# Reading side-chain substitutions in a minibinder against a phenylacetic acid degradation protein

The target is a phenylacetic acid degradation protein from Eubacteriales, or possibly one domain of it. The site spans a surface of strands, with adjoining loops and part of a helix.

Target sequence: MYNDLKSAIEFFKNDKFAASTGVEILSVETGRAVCALEISQGHVNSDGFVQGGVIFTLADSAFAVAANLGTADDCCVVTTQSNINFLSPAASGRLVAEAVCVRDGHSVSVYKVTVSDETNNPIAFATFTGYKVKK

Starting minibinder, 74 residues: SNEDVTVEEVARALRESKTASEAFTVAKEYGKRNPRAAHEALEGFLKEYGERLSRMGLILLEAMLNYIRQVKLN

Folding the sequences together gives this model.
Amino acid sequence: MYNDLKSAIEFFKNDKFAASTGVEILSVETGRAVCALEISQGHVNSDGFVQGGVIFTLADSAFAVAANLGTADDCCVVTTQSNINFLSPAASGRLVAEAVCVRDGHSVSVYKVTVSDETNNPIAFATFTGYKVKK
Amino acid sequence: SNEDVTVEEVARALRESKTASEAFTVAKEYGKRNPRAAHEALEGFLKEYGERLSRMGLILLEAMLNYIRQVKLN
Repeated sequence: MYNDLKSAIEFFKNDKFAASTGVEILSVETGRAVCALEISQGHVNSDGFVQGGVIFTLADSAFAVAANLGTADDCCVVTTQSNINFLSPAASGRLVAEAVCVRDGHSVSVYKVTVSDETNNPIAFATFTGYKVKK
Repeated sequence: SNEDVTVEEVARALRESKTASEAFTVAKEYGKRNPRAAHEALEGFLKEYGERLSRMGLILLEAMLNYIRQVKLN
């Protein structure tokens, strides 16, 4: 699939939803990825707060980037479970998602993802379970 | 053009930033114009001011430094 940041960015250009949402892939390494998103008017609801789906998309992207590093071209990691807790509202500025591997097993991997603003205010906390499949 | 962008110009813009997000934007935009100058200036900024940043501010800016190196300079 991909083995470094540059190829990960190229691969995820085909994730049109994440790309159109504005997710930026900033780093990836074994068991870890960092993504960011600059909040814009297209992300907010009628009250001026970032829609929860945007925050989830950022978190899911960070998980997917980390979990698929170094996978074979005929394999991928599919999400079989996710849970997200929205901890504080966000309205403007930049969100940062850090995905960190909790366990990487033979068939299943588990990641935690934190989403915060640049001042370390917690915006969301998520878990993702990935199942390793052949296509 | 991009030859007029200096390490000192980028370093000054980074020092004038009020938030980690502003510094990120400075580094990202200068990274398009002169990635070597942006990388050197951001590296120096992190060395001098990194301990004053919040954890997520540090993560954001270290990730941008890595991005410039791996994507813009390679």

Every structure here is a prediction, and every outcome is computed from the modelled interface rather than measured.

The target offers nonpolar side chains at Leu5, Ile9, Leu26, Val34 and Val96, alongside charged Glu24, Arg94, Glu98 and Glu118. The starting binder meets them mainly with its second and fourth helices. Each design is made from and compared with the current lead, the best design up to that point.

## L60I

What happens when Leu60, in the binder's fourth helix, becomes isoleucine?

L60I is computed to be strongly unfavorable, so the starting design remains the lead. Leu60 rests against target Arg94 and Val96, whereas Ile60 retains only Val96. Isoleucine is the same size but branches closer to the backbone, which probably leaves it the wrong shape to reach both.

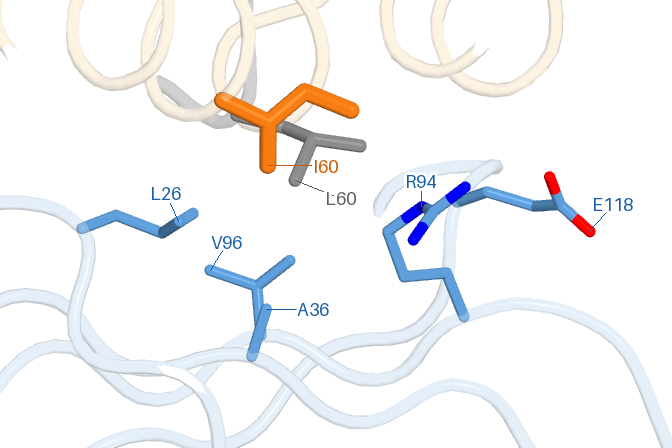
L60I near target Leu26, Arg94 and Val96, with the old side chain in gray, the new one in orange and target residues in blue. The close-ups each come from a single predicted structure, whose polar contacts are dashed; the text goes by what most predictions agree on, which may be fewer bonds.

## T19S

Does it matter if Thr19, in a binder loop, is trimmed to serine?

T19S outperforms the starting design in silico and is carried forward. Thr19 only grazes target Glu118, and Ser19, which lacks its methyl group, has no consistent partner on the target. The contacts do not explain the gain.

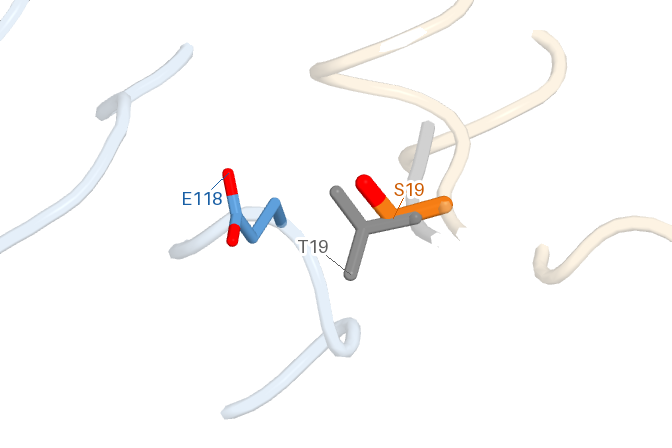
T19S beside target Glu118.

## F24Y

How does the design fare when Phe24, in the binder's second helix, gains a hydroxyl?

F24Y underperforms the current lead by a wide margin in silico and is dropped. Both rings lie against target Leu26 and Arg94, and tyrosine adds a hydrogen bond to target Glu24. These contacts leave the loss unexplained, but they show that an extra hydrogen bond need not improve a design.

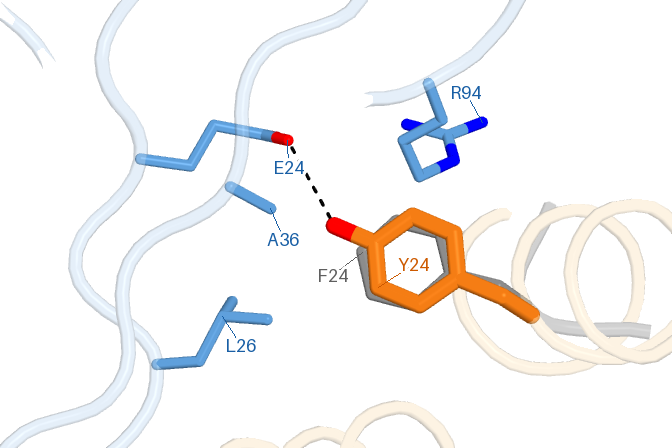
F24Y with target Glu24, Leu26, Ala36 and Arg94.

## A63L

What follows from replacing Ala63, in the binder's fourth helix, with leucine?

A63L is computed to be highly unfavorable, and alanine stays. Either residue touches target Leu26 and Val34, but contacts shift elsewhere. Although binder Val71 gains target Ile9, binder Arg55 loses its salt bridge to Glu98, and binder Ser21 and Met56 lose their packing against Glu118 and Ser116, respectively. The larger side chain may wedge the binder out of its earlier position.

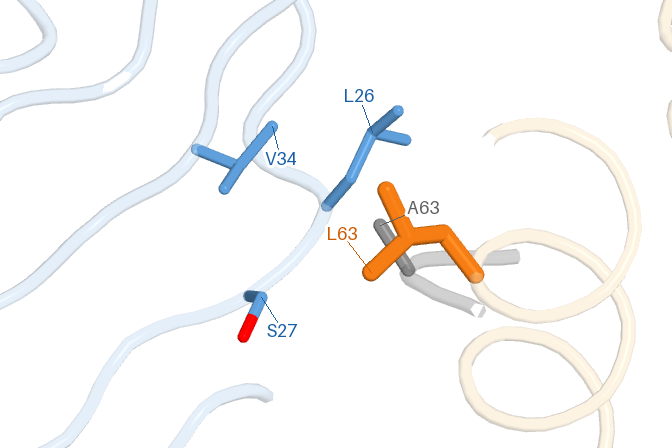
A63L with target Leu26, Ser27 and Val34.

## S21G

What is the effect of glycine in place of Ser21, in the binder's second helix?

In silico, S21G falls far behind the current lead and is not kept. Ser21 hydrogen-bonds to target Arg94 and Glu118 and also sits against the latter. Gly21 offers only a backbone hydrogen bond to Arg94. The lost contacts probably matter, and glycine's flexibility may also loosen the helix.

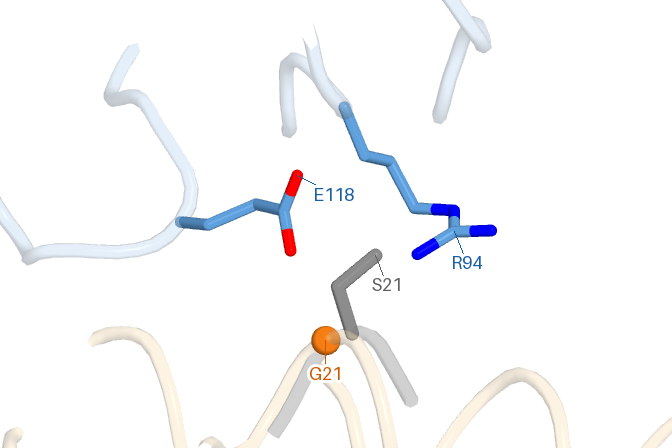
S21G next to target Arg94 and Glu118.

## M64N

How does the design respond when Met64, in the binder's fourth helix, becomes asparagine?

The computed effect of M64N is very unfavorable, so methionine remains. Met64 merely brushes target Leu26, and Asn64 makes no lasting target contact. Binder Ala63 loses target Val34 and binder Gln70 loses Leu5, while binder Val71 picks up Lys6. Methionine may help position the helix in a way that the shorter, polar asparagine cannot.

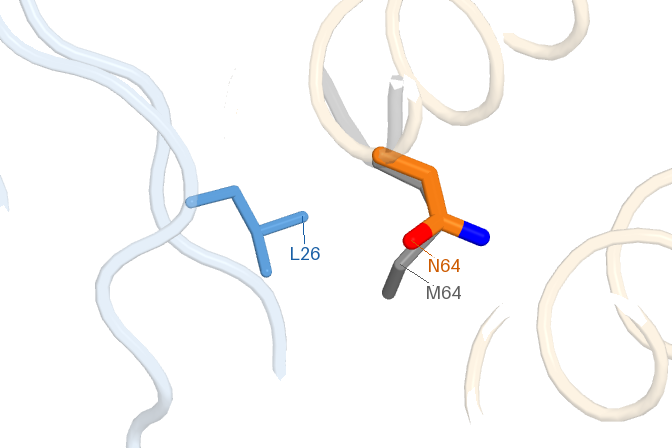
M64N near target Leu26.

## I59T and A63R

What comes of changing Ile59 to threonine and Ala63 to arginine together in the binder's fourth helix?

The design with I59T and A63R greatly underperforms in silico, and neither is retained. In the current lead, both positions touch target Val34, and Ala63 also meets Leu26. The altered binder cannot be placed reliably, so its contacts are unknown. Added polarity and a bulky charge plausibly suit this nonpolar patch poorly, though neither substitution can be blamed alone.

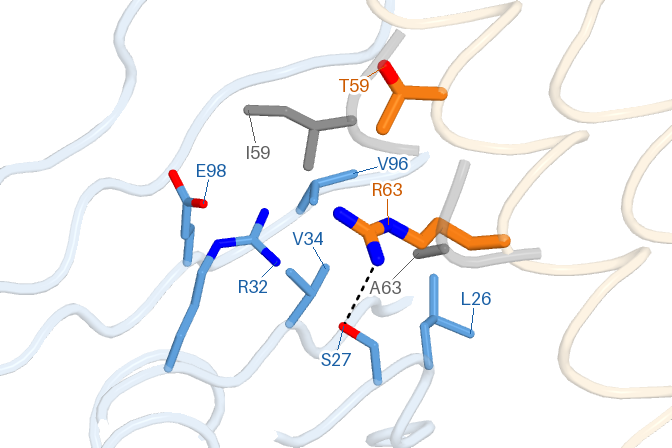
I59T and A63R with target residues including Leu26, Val34 and Val96.

## S21F and F24Q

What if the binder's second helix takes phenylalanine at position 21 and glutamine at position 24?

Together, S21F and F24Q are computed to be strongly unfavorable, leaving the lead unchanged. They remove the serine that hydrogen-bonds to target Arg94 and Glu118 and the ring that covers Leu26 and Arg94. The prediction settles on no trustworthy arrangement for the new complex, and either substitution or both could be responsible.

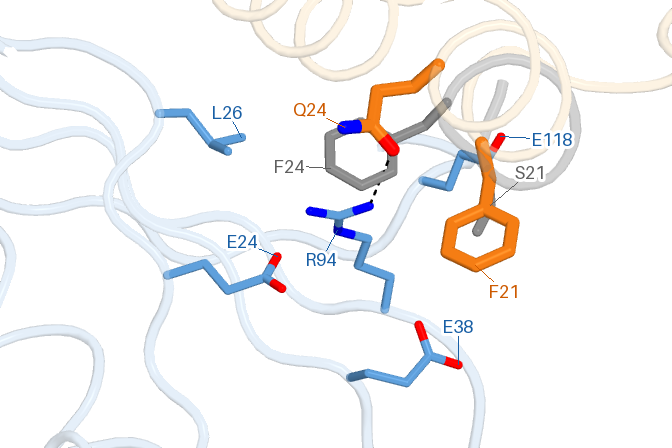
S21F and F24Q with target residues including Leu26, Arg94 and Glu118.

## S21N and Q70E

How does the binder fare with asparagine at position 21 and, in its fourth helix, glutamate at position 70?

With S21N and Q70E, the design outperforms in silico and becomes the current lead. Asn21 keeps the hydrogen bond to target Arg94 and adds packing against it, while still touching Glu118 without bonding to it. Glu70 contacts target Leu5 just as glutamine did. The closer fit to Arg94 or the new charge might help, but this design cannot separate them.

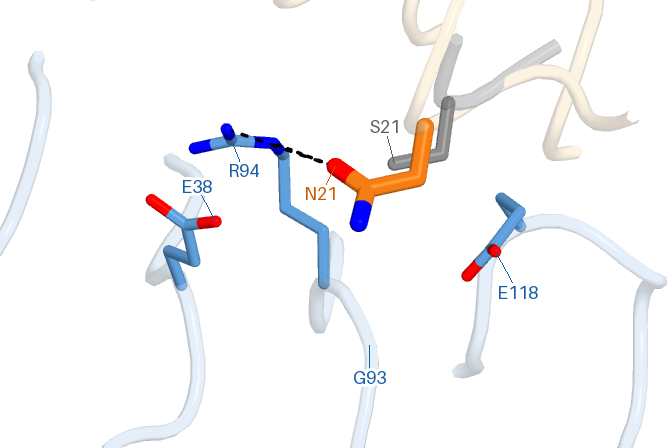
S21N with target Glu38, Gly93, Arg94 and Glu118.

## M56L

What does leucine do in place of Met56, near the start of the binder's fourth helix?

M56L is computed to be very unfavorable and is set aside. Met56 lies against target Val96, Ser116 and Asn120, and leucine keeps these while adding Asp117 and Glu118. Farther along the helix, however, binder Asn66 loses its hydrogen bond to the backbone of target Leu26, and binder Tyr67 loses contact with that same residue. Fitting a branched side chain here may tilt the helix.

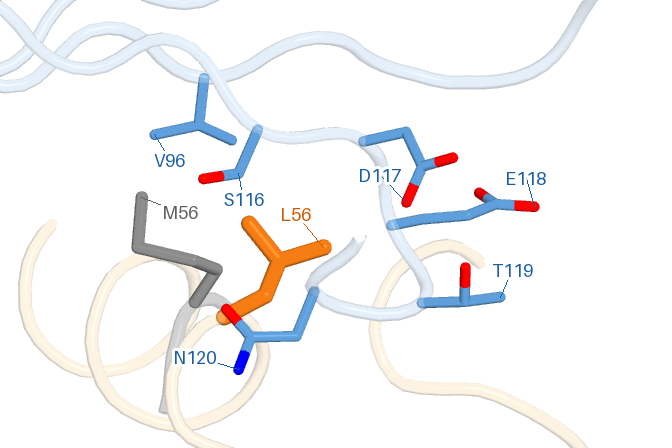
M56L with target Val96 and the stretch from Ser116 to Asn120.

## M56S

What does serine do in place of binder Met56?

M56S is computed to be favorable and joins the current lead. Ser56 gives up methionine's contacts with target Val96 and Ser116 but stays against Asn120. It hydrogen-bonds to the backbones of target Asp117 and Asn120, and its own backbone bonds to Asn120. A small hydroxyl-bearing side chain seems well matched to the backbone groups available where the target's strand turns into a loop.

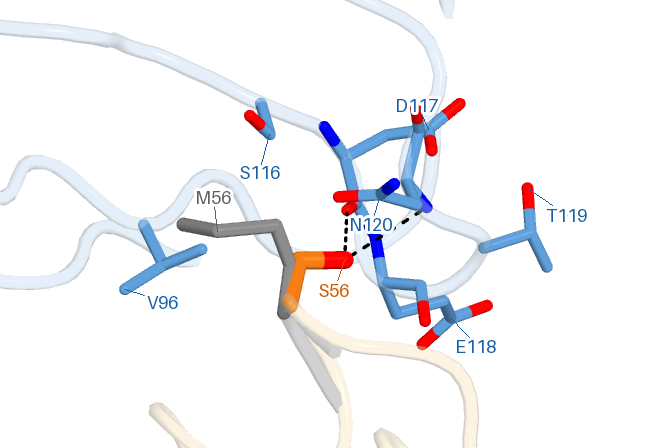
M56S with target residues including Val96, Ser116, Asp117 and Asn120.

## N74L

Does it matter if the binder's terminal Asn74 becomes leucine?

N74L makes essentially no difference in silico, and asparagine is kept. Either residue hydrogen-bonds to target Lys6 through its own backbone, which probably explains why the side chain counts for little.

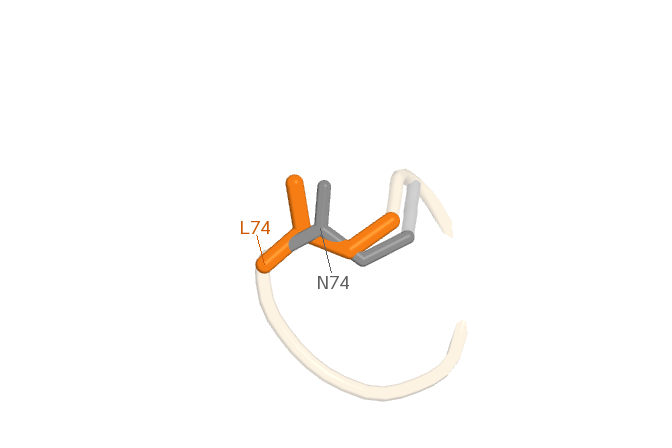
N74L, with no target residue close enough to be drawn.

## N21L

What happens when binder Asn21 gives way to the similarly sized leucine?

N21L underperforms severely in silico and is discarded. Leucine still touches target Arg94 and Glu118, but the hydrogen bond to Arg94 disappears. Binder Phe24 also loses target Glu24, and binder Ser54 loses Thr119. Together with the glycine result, this suggests that position 21 benefits from a side chain able to hydrogen-bond.

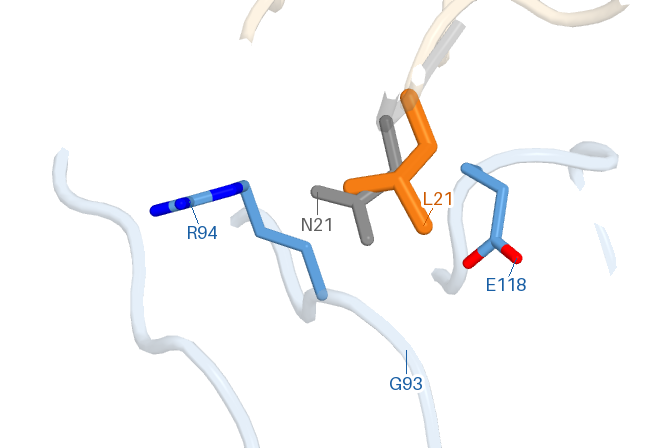
N21L near target Gly93, Arg94 and Glu118.

## N21S

How does the current lead respond when binder position 21 returns to serine?

N21S is computed to be about neutral, so Asn21 stays. Serine preserves the hydrogen bond to target Arg94 and the contact with Glu118, trading packing against Arg94 for a bond from its backbone to Glu118. Binder Ser19 also bonds to Glu118, and binder Lys28 is no longer near the like-charged Arg94.

Either small polar residue appears to serve. The earlier gain from S21N with Q70E therefore cannot simply be credited to asparagine, although the arrival of Ser56 complicates the comparison.

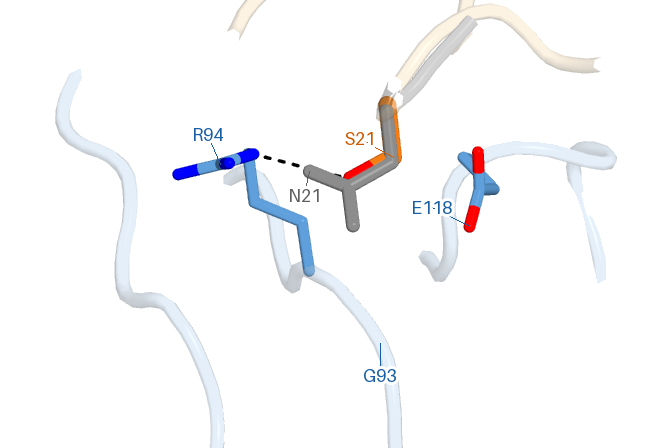
N21S near target Gly93, Arg94 and Glu118.

## F24Y alongside Asn21, Ser56 and Glu70

What does tyrosine do at binder position 24 now that the lead also carries S21N, Q70E and M56S?

Here F24Y performs about level with the current lead in silico and is not adopted. Both rings contact target Glu24, Leu26 and Arg94, and tyrosine again hydrogen-bonds to Glu24. Binder Lys28 no longer sits close to target Arg94, while binder Tyr67 loses Leu5. The cost of this substitution evidently depends on the surrounding sequence, but in neither setting does the hydroxyl bring a gain.

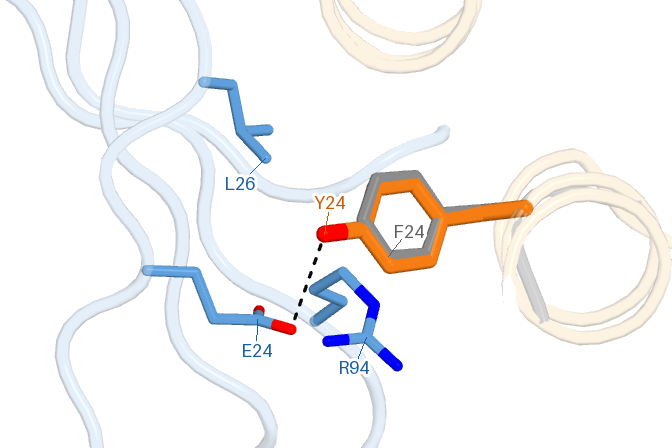
F24Y with target Glu24, Leu26 and Arg94.

## F24D

What results from putting aspartate at binder position 24, next to target Arg94?

F24D is computed to be highly unfavorable, so phenylalanine remains. Asp24 touches Arg94 and forms a salt bridge with it, but gives up the ring's contacts with target Glu24 and Leu26. Binder Asn21 loses its hydrogen bond to Arg94, while it and Ser19 gain bonds to target Glu118. The new charge pair apparently cannot make up for the lost aromatic surface and the disturbed bonding nearby.

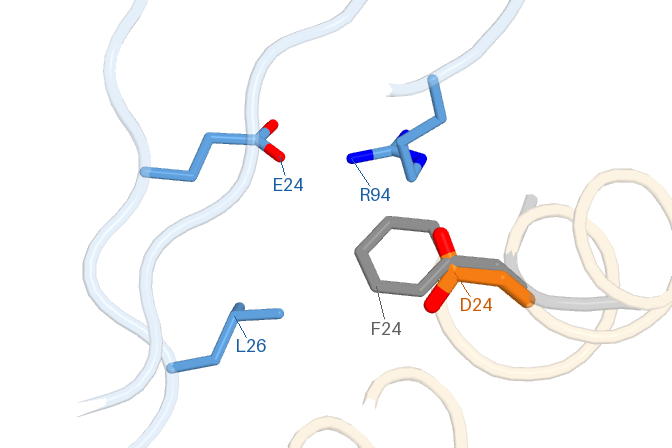
F24D with target Glu24, Leu26 and Arg94.

## R55A

What is the effect of shortening Arg55, in the binder's fourth helix, to alanine?

R55A leaves the computed outcome about the same, and the lead keeps arginine. Although Arg55 forms a salt bridge with target Glu98 in the starting design, in the current lead it only skims Glu98 and Asn120. Alanine retains a faint contact with Asn120, so there seems to be little to lose.

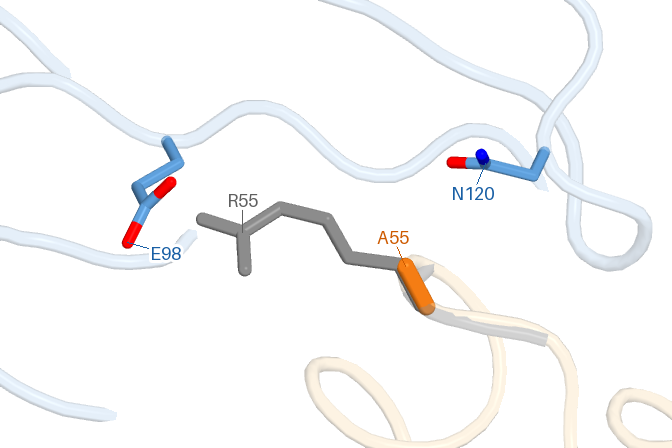
R55A near target Glu98 and Asn120.

## R55Q

How does polar, uncharged glutamine fare at binder position 55?

In silico, R55Q roughly matches the current lead and is not carried forward. Like alanine, glutamine loses the marginal contact with target Glu98 and just reaches Asn120. A positive charge appears dispensable here.

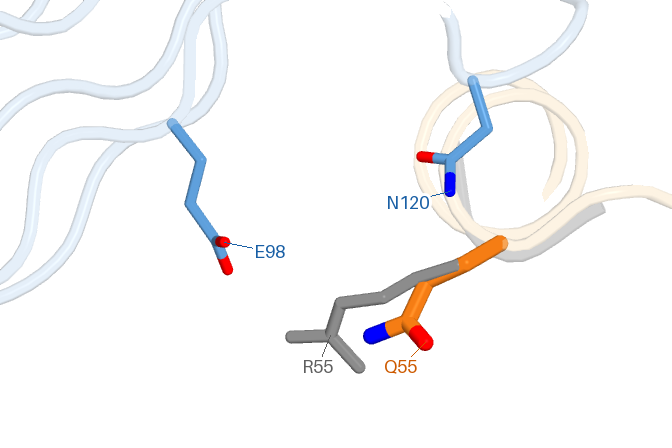
R55Q near target Glu98 and Asn120.

## The resulting design and what the target asks of a binder

The best design overall carries T19S, S21N, M56S and Q70E. It far outperforms the starting design in silico, and its interface is predicted with confidence.

Final sequence: SNEDVTVEEVARALRESKSANEAFTVAKEYGKRNPRAAHEALEGFLKEYGERLSRSGLILLEAMLNYIREVKLN

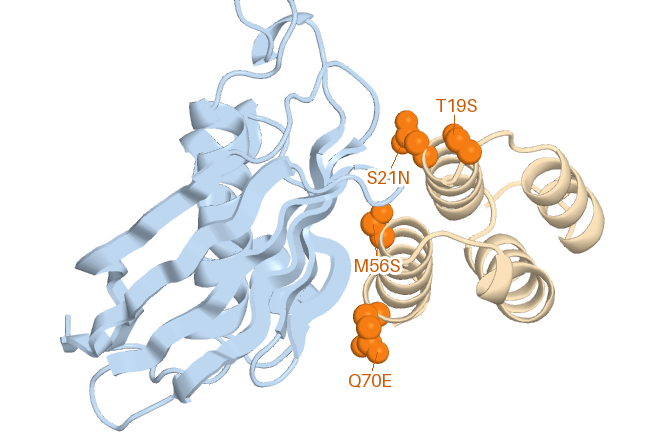
The whole final complex, with the target in pale blue, the binder in pale orange and the side chains that differ from the start as orange spheres.

Over the target's strands, the predictions favor closely fitted nonpolar side chains. Binder Phe24 covers target Leu26 and Arg94, Leu60 spans Arg94 and Val96, Ile59 meets Val34, and small Ala63 sits against Leu26 and Val34. Binder Met64 is preferred to asparagine despite little direct contact. Binder Asn66 bonds to the backbone of target Leu26, and Tyr67 and Val71 reach the target's helix, though no substitution tests these positions.

Around target Arg94 and the stretch from Asp117 to Asn120, the predictions favor compact hydrogen-bonding side chains: asparagine or serine at binder position 21 and serine at 56. Serine is also preferred to threonine at 19, for no evident reason, while the contribution of Glu70 is unresolved. Binder positions 55 and 74 tolerate the substitutions tried.

The modelled results argue against isoleucine at binder position 60, leucine at 56, added bulk at 63, glycine or leucine at 21, and trading the ring at 24 for a negative charge. Overall, they favor preserving the fit along both binder helices over gaining a local contact at its expense.